The starting design is a nanobody aimed at a bacterial HicB-like antitoxin domain-containing protein. Its CDR2 lies against the target's strands and nearby loops, its CDR3 meets a helical surface, and its CDR1 reaches both. Every structure and every effect on binding described here is a computational judgment, not a measurement.

Target sequence: MSKLQYPFNISVLPPEEGGGYLIEFPDLPGCISDGETIDEAIANGKDALFCWIETSKQYGDEVPQPRSINNASCNAQ

Starting nanobody: QVQLQESGGGLVQAGGSLRLSCAVSGIIFSKPRLYWYRQAPGKQRELVAIIAALNYPRYADSAKGRFTISRDNTKNTVYLQMDNLKPEDTAVYYCNANKGTDNYWGQGTQVTVSS

Predicted structure:
Amino acid sequence: MSKLQYPFNISVLPPEEGGGYLIEFPDLPGCISDGETIDEAIANGKDALFCWIETSKQYGDEVPQPRSINNASCNAQ
Amino acid sequence: QVQLQESGGGLVQAGGSLRLSCAVSGIIFSKPRLYWYRQAPGKQRELVAIIAALNYPRYADSAKGRFTISRDNTKNTVYLQMDNLKPEDTAVYYCNANKGTDNYWGQGTQVTVSS
Repeated sequence: MSKLQYPFNISVLPPEEGGGYLIEFPDLPGCISDGETIDEAIANGKDALFCWIETSKQYGDEVPQPRSINNASCNAQ
Repeated sequence: QVQLQESGGGLVQAGGSLRLSCAVSGIIFSKPRLYWYRQAPGKQRELVAIIAALNYPRYADSAKGRFTISRDNTKNTVYLQMDNLKPEDTAVYYCNANKGTDNYWGQGTQVTVSS
């Protein structure tokens, strides 16, 4: 998925919120997932990203361009 | 063949409650992420709630403290309990289950909150 990449944020989830890691994509509203480890959160996040984009194409919604194509992650702007 | 069907929508006065159901017909082996989205006229579809791999509910800011997503595996059903409804919650509510090549959407149920 070649060269097109969306920036993502990974957050540590405290035990009272189920523990593990949250992954979210700031450019893609509602595209989030989680995992018990960082590697799992990233893998689950990439899967959620694929499904989110396929849904947008299927329903004719606009697919936002990644803001990080020409820059670092959105946190580095 | 997997189908998702939402129900439980309707007209309710502000401050009221509704419980939406999403019945899953068929079997989804992939253990998908479970979402509720909503779409008001003239607006983009927005996230309301999700249960993902960790099986822990998460909510959009607009839903926190008022809405509760849950599921009942014995009934193969996902729920959205909506309390303290506001006119701004008026929308068509959709459930979605996705993972990998599995990406199933319901046709939606209308929720209308009058002032």

Numbering is sequential along each chain rather than by an antibody scheme, and residues are the binder's unless marked as the target's. The backbones of Ala53 and Leu54 hydrogen-bond to target Asp34, which also forms a salt bridge with Arg58. Arg33 pairs with target Asp47, while Asn103 and Trp105 hydrogen-bond to target Thr55. Each candidate is built from and compared with the reference, the best design so far.

Is the A52L/R58Q/T101I candidate a stronger binder?

Prediction: No, it is modelled as weaker. Leu52 fits more fully against target Ile32, Ser33 and Asp34, while Ile101 only grazes target Phe50. Gln58 meets target Ile32 but gives up the salt bridge and the packing against target Leu13 and Leu22, which may outweigh those gains.

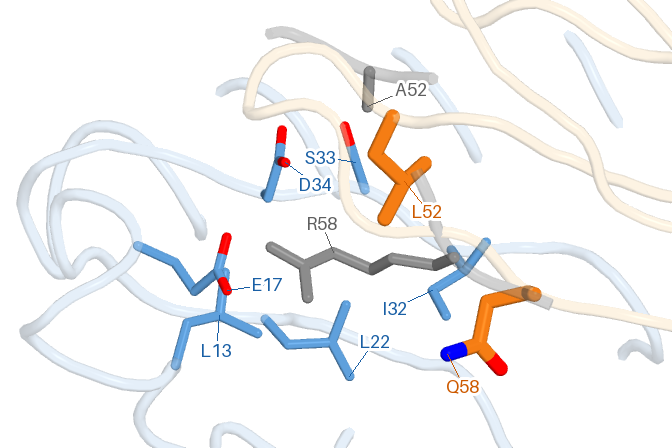
R58Q and A52L near target Leu13, Leu22, Ile32 and Asp34, with old side chains gray, new ones orange and target residues blue. Only one of the repeated predictions is pictured each time, with dashes for its possible hydrogen bonds; the description keeps to bonds found in a majority of the models.

Is L54N/R58K expected to enhance or reduce affinity?

Prediction: It is expected to reduce it. Asn54 hydrogen-bonds to the backbone of target Gly19, but loses leucine's backbone bond to target Asp34 and its contact with target Gly35 and Glu36. Lys58 pairs with target Glu24 instead of Asp34. A looser hold on that aspartate is a plausible cause.

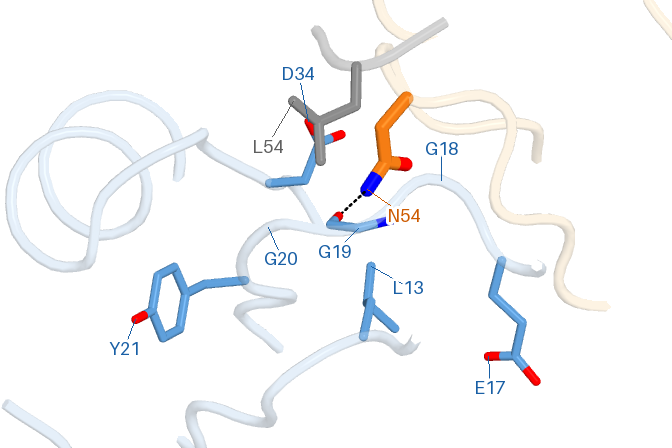
L54N beside target Gly18, Gly19 and Asp34.

If only improved binders are worth making, does A52I/Y56L qualify?

Prediction: It doesn't; computed binding falls sharply. Ile52 adds packing along the strand, but Leu56 lacks the hydroxyl that lets tyrosine bond to the backbone of target Glu16. The backbone bonds from Ala53 and Leu54 to target Asp34 also disappear, as does Arg33's salt bridge, suggesting a poorer seating.

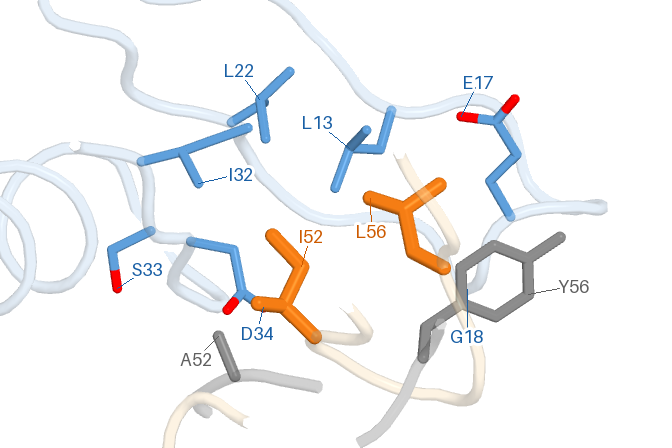
Y56L and A52I with target Leu13, Glu17, Ile32 and Asp34.

Does Y35W/Y56D rate as positive, negative or null for affinity?

Prediction: Strongly negative, most likely. The original tyrosines bond to the backbone at target Ile32 and Glu16, but this candidate cannot be placed reliably, so its contacts are unknown. Tryptophan may crowd the strand, and Asp56 may be repelled by the acidic target loop.

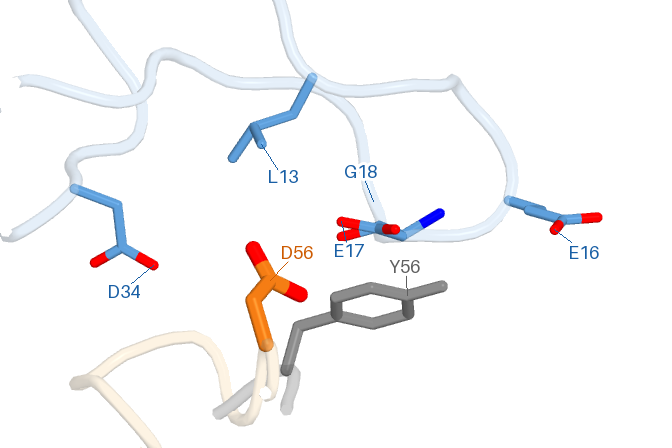
Y56D near target Glu16, Glu17 and Gly18.

Is A53E/Y56F/D102N stronger or weaker than the reference?

Prediction: Much weaker in the model, with no dependable binding arrangement. Glu53 would bring negative charge near target Asp34, and Phe56 removes a bonding hydroxyl. Either could hurt, while Asp102 has no steady contact to lose.

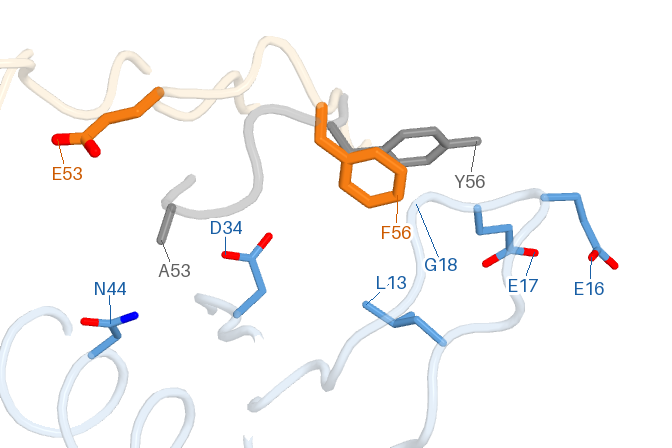
Y56F and A53E, overlaid on the earlier design's pose, near target Glu16, Glu17 and Asp34.

Does N98Q/D102S damage binding?

Prediction: It doesn't; modelled binding improves. Gln98 keeps asparagine's contact with target Cys51, and Ser102 now brushes it. Asn103 gains packing there too, and Thr101 against target Phe50, although Arg33's salt bridge and Gly100's backbone bond to target Asp47 go. CDR3 may fit the helix better. Both edits enter the reference.

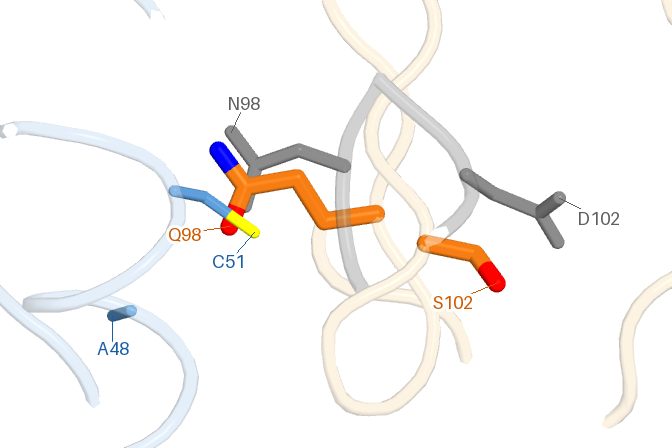
N98Q and D102S beside target Ala48 and Cys51.

Is the A52L/N103Q candidate a stronger binder?

Prediction: No, it is computed to be far weaker. Leu52 again adds strand packing. The longer Gln103 keeps hydrogen bonds to target Cys51 and Thr55 but misses target Glu54, and Trp105 loses its bond to target Thr55. Disturbed bonding along the helix may contribute.

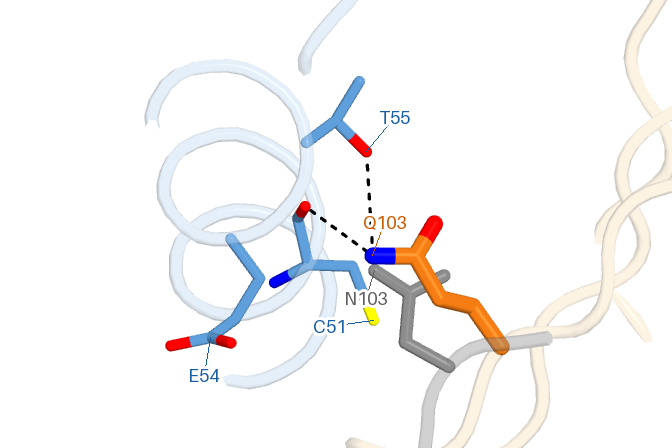
N103Q with target Cys51, Glu54 and Thr55.

Should A52L/R58Q/N103Q enhance or reduce affinity?

Prediction: A reduction is expected. Leu52 and Gln103 behave as before. Gln58 trades arginine's salt bridge, which in this reference is with target Glu17, for contact with target Ile32. Tyr35 and Tyr37 lose bonds to the target backbone. The contacts do not clearly explain why the drop is smaller with R58Q included.

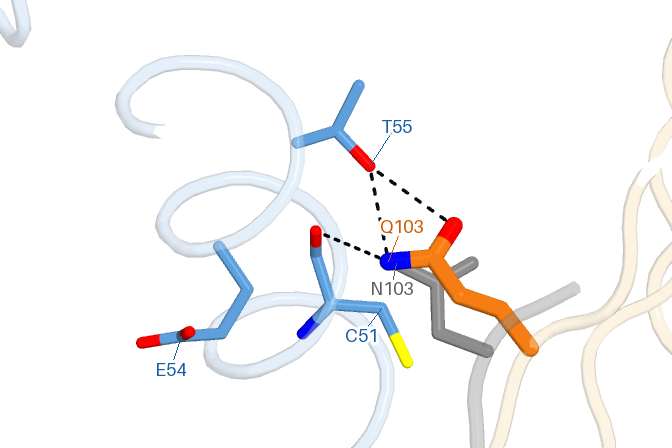
N103Q facing target Cys51, Glu54 and Thr55.

With a budget only for improvements, does R58E/N103A qualify?

Prediction: It doesn't; expected binding drops steeply, and no trustworthy complex emerges. Glu58 reverses a charge that pairs with target Glu17, so repulsion is plausible. Ala103 also removes the amide that bonds to the helix.

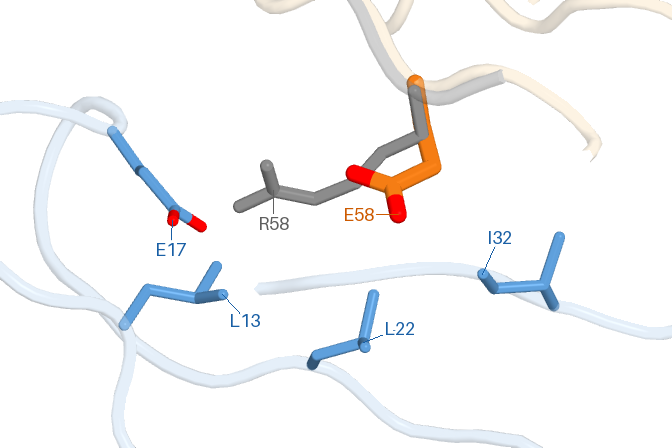
R58E, overlaid on the earlier design's pose, near target Leu13, Glu17, Leu22 and Ile32.

Is A52L/T101I/N103Q positive, negative or null for affinity?

Prediction: Negative, most likely. Ile101 rests against target Asp47 and Phe50 just as threonine does. Leu52 gains its usual packing, but Gln103 misses target Glu54 and Arg58 loses its salt bridge. T101I appears to soften the cost of A52L/N103Q, though it finds no new partner.

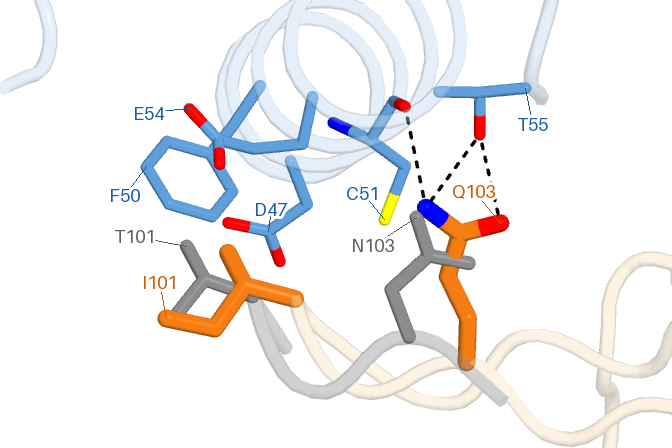
N103Q and T101I with target Asp47, Phe50, Cys51 and Glu54.

Is R33Q/N103H a stronger or weaker binder than the reference?

Prediction: Far weaker as modelled, and its position on the target is uncertain. Gln33 removes a positive charge beside target Asp47, while a rigid histidine ring may not reproduce Asn103's hydrogen bonds. The two effects cannot be separated.

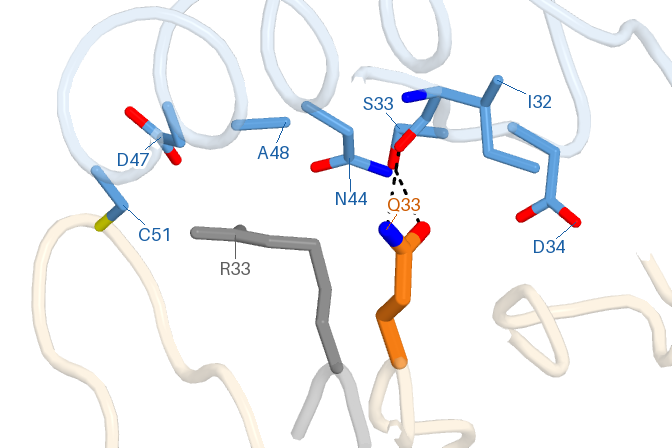
R33Q near target Ser33, Asp47 and Ala48.

Does A52L/P57R/N103Q harm binding?

Prediction: It doesn't; computed binding improves, and all three edits join the reference. Leu52 covers target Ile32 through Asp34, and Gln103 now retains the bond to target Glu54. Gln44 bonds to target Asp61, and Ile50 and Tyr56 gain packing, although Tyr35 and Tyr37 lose their bonds to the target backbone.

Since A52L/N103Q alone fares far worse, P57R makes the difference in this combination. Neither proline nor arginine holds a steady contact here, so the effect is probably indirect, perhaps through freeing a backbone that proline constrains.

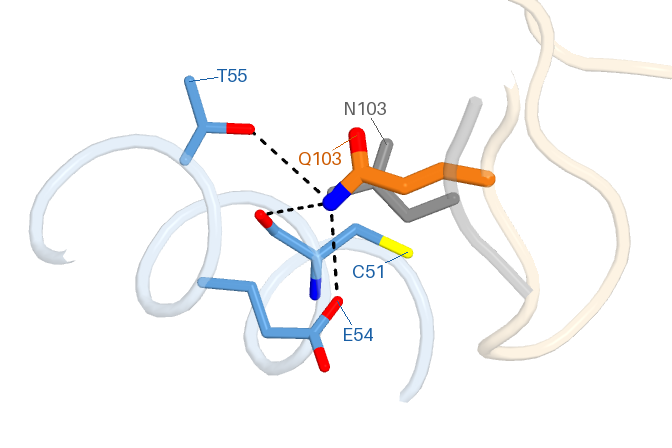
N103Q alongside target Cys51, Glu54 and Thr55.

Is the Y56F/G100N candidate a stronger binder?

Prediction: No, it is predicted to be weaker. Phe56 keeps tyrosine's packing partners, and Asn100, like glycine, only skims target Asp47 and Cys51. Gln44 loses its bond to target Asp61, but contacts at the edited sites leave the decline unexplained.

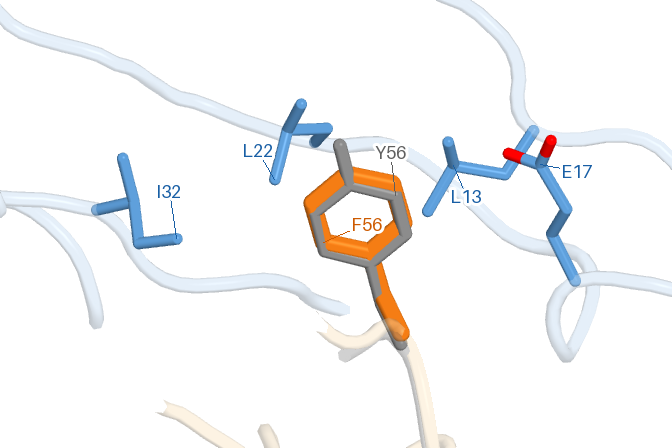
Y56F among target Leu13, Glu17, Leu22 and Ile32.

Is L52Q/Y56R/Q98Y likely to enhance or reduce affinity?

Prediction: It is expected to reduce it greatly, with no reliable docking. Leu52 and Tyr56 both lie against target Ile32, and polar or charged replacements may suit that greasy surface poorly. Tyr98 also adds bulk beside target Cys51.

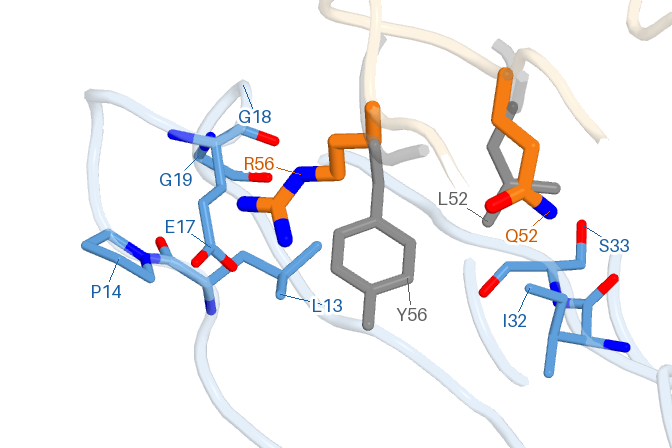
Y56R and L52Q, overlaid on the earlier design's pose, near target Leu13, Glu17, Ile32 and Ser33.

If a candidate must improve binding to earn its place, does P32A/N55G qualify?

Prediction: It qualifies; modelled binding goes up. Position 32 still makes no lasting contact, and position 55 still only brushes target Glu17 and Asp34. Neighbouring Tyr56, however, gains a backbone-to-backbone hydrogen bond with target Glu17. Glycine's flexibility may permit this, though either edit could contribute. Both are carried forward.

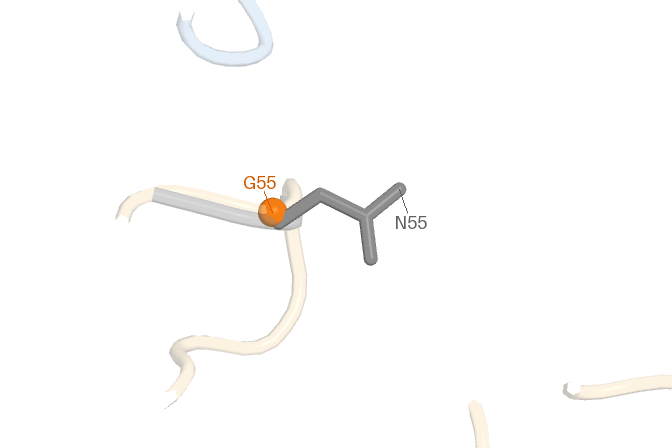
N55G in the binder, with no target residue close enough to be drawn.

Does R58H/Q98F rate as positive, negative or null for affinity?

Prediction: Very negative, most likely. His58 stays against target Ile32 but loses the salt bridge that arginine now makes with target Glu24. Phe98 still touches target Cys51, yet Gln103 lets go of that residue and Trp105 leaves target Tyr59. Lost charge pairing and crowding at the helix may both matter.

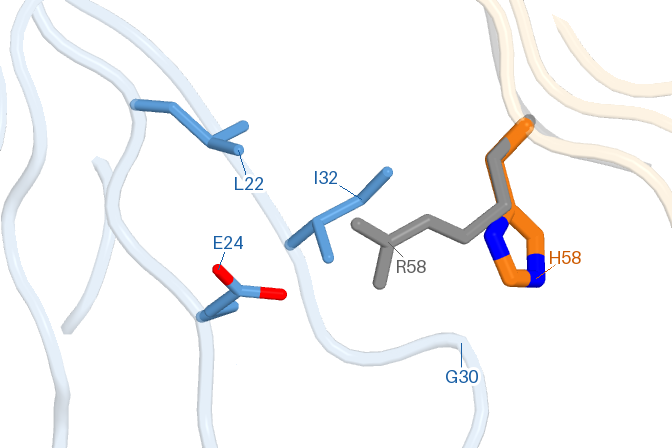
R58H near target Leu22, Glu24 and Ile32.

Is Q98M/Q103I stronger or weaker than the reference?

Prediction: Neither; it is modelled about on par, so the reference stays. Both new side chains lie against target Cys51, while Gln103's hydrogen bonds to target Cys51 and Thr55 vanish. Nonpolar packing may be an adequate substitute here.

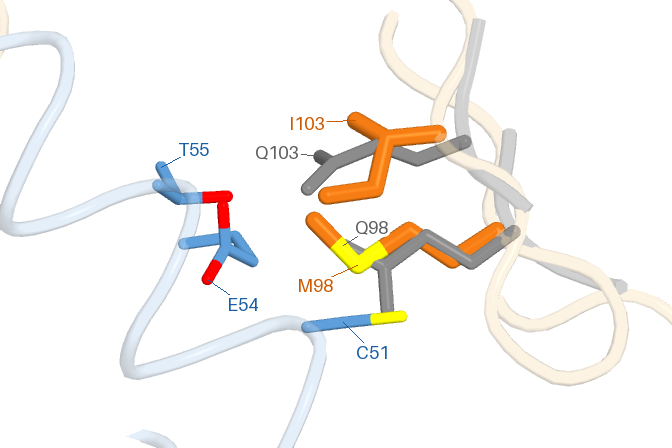
Q103I and Q98M with target Cys51, Glu54 and Thr55.

Does L52E/G100Y damage binding?

Prediction: It does; computed binding suffers badly, and the candidate finds no convincing placement. Glu52 would put an acid where leucine nestles against target Ile32 and Asp34. Tyr100 replaces glycine with a large ring near target Asp47, which may distort CDR3.

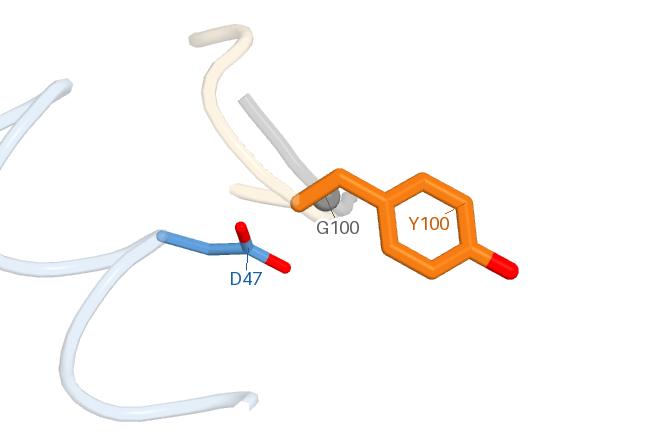
G100Y, overlaid on the earlier design's pose, beside target Asp47.

Is the I50L/G100K candidate a stronger binder?

Prediction: No, it is expected to be much weaker. Leu50 keeps contact with target Ile32 but loses target Gly30, and Lys100 forms no salt bridge with nearby target Asp47. These small changes do not explain so large a drop, though the loop may need glycine's flexibility.

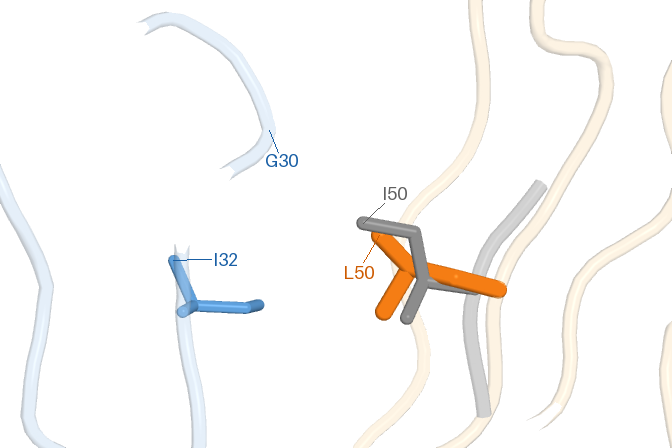
I50L beside target Gly30 and Ile32.

The best design overall carries P32A/A52L/N55G/P57R/N98Q/D102S/N103Q. It is predicted to bind far better than the start, with a confidently modelled interface.

Final nanobody: QVQLQESGGGLVQAGGSLRLSCAVSGIIFSKARLYWYRQAPGKQRELVAIILALGYRRYADSAKGRFTISRDNTKNTVYLQMDNLKPEDTAVYYCNAQKGTSQYWGQGTQVTVSS

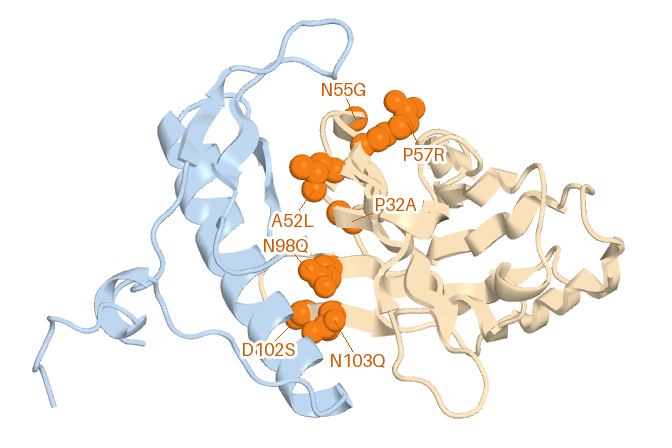
The whole final complex, with the target pale blue, the binder pale orange and side chains that differ from the start as orange spheres.

Against this target, the predictions favor nonpolar side chains along the strand: Ile50 and Leu52 over target Ile32, and Leu54 with its backbone bonded to target Asp34. They favor tyrosine at 56, against target Leu13, Glu17 and Leu22, and arginine at 58, within reach of an acidic partner. Every candidate replacing either fares worse, though always with other edits present.

On the helical side, Arg33 meets target Ala48, Thr101 meets target Phe50, and framework Arg45 and Trp105 cover target Tyr59. Positions 98 and 103 appear to need packing against target Cys51, which two glutamines or a methionine and an isoleucine supply about equally well. Residues with little contact count too: Leu52 and Gln103 are favored only once Arg57 accompanies them, and Ala32 with Gly55 adds a further gain.

The predictions argue against new acids in CDR2, polar side chains at 52, aromatic rings at 98 and replacements for Gly100, with each warning inferred from combined edits.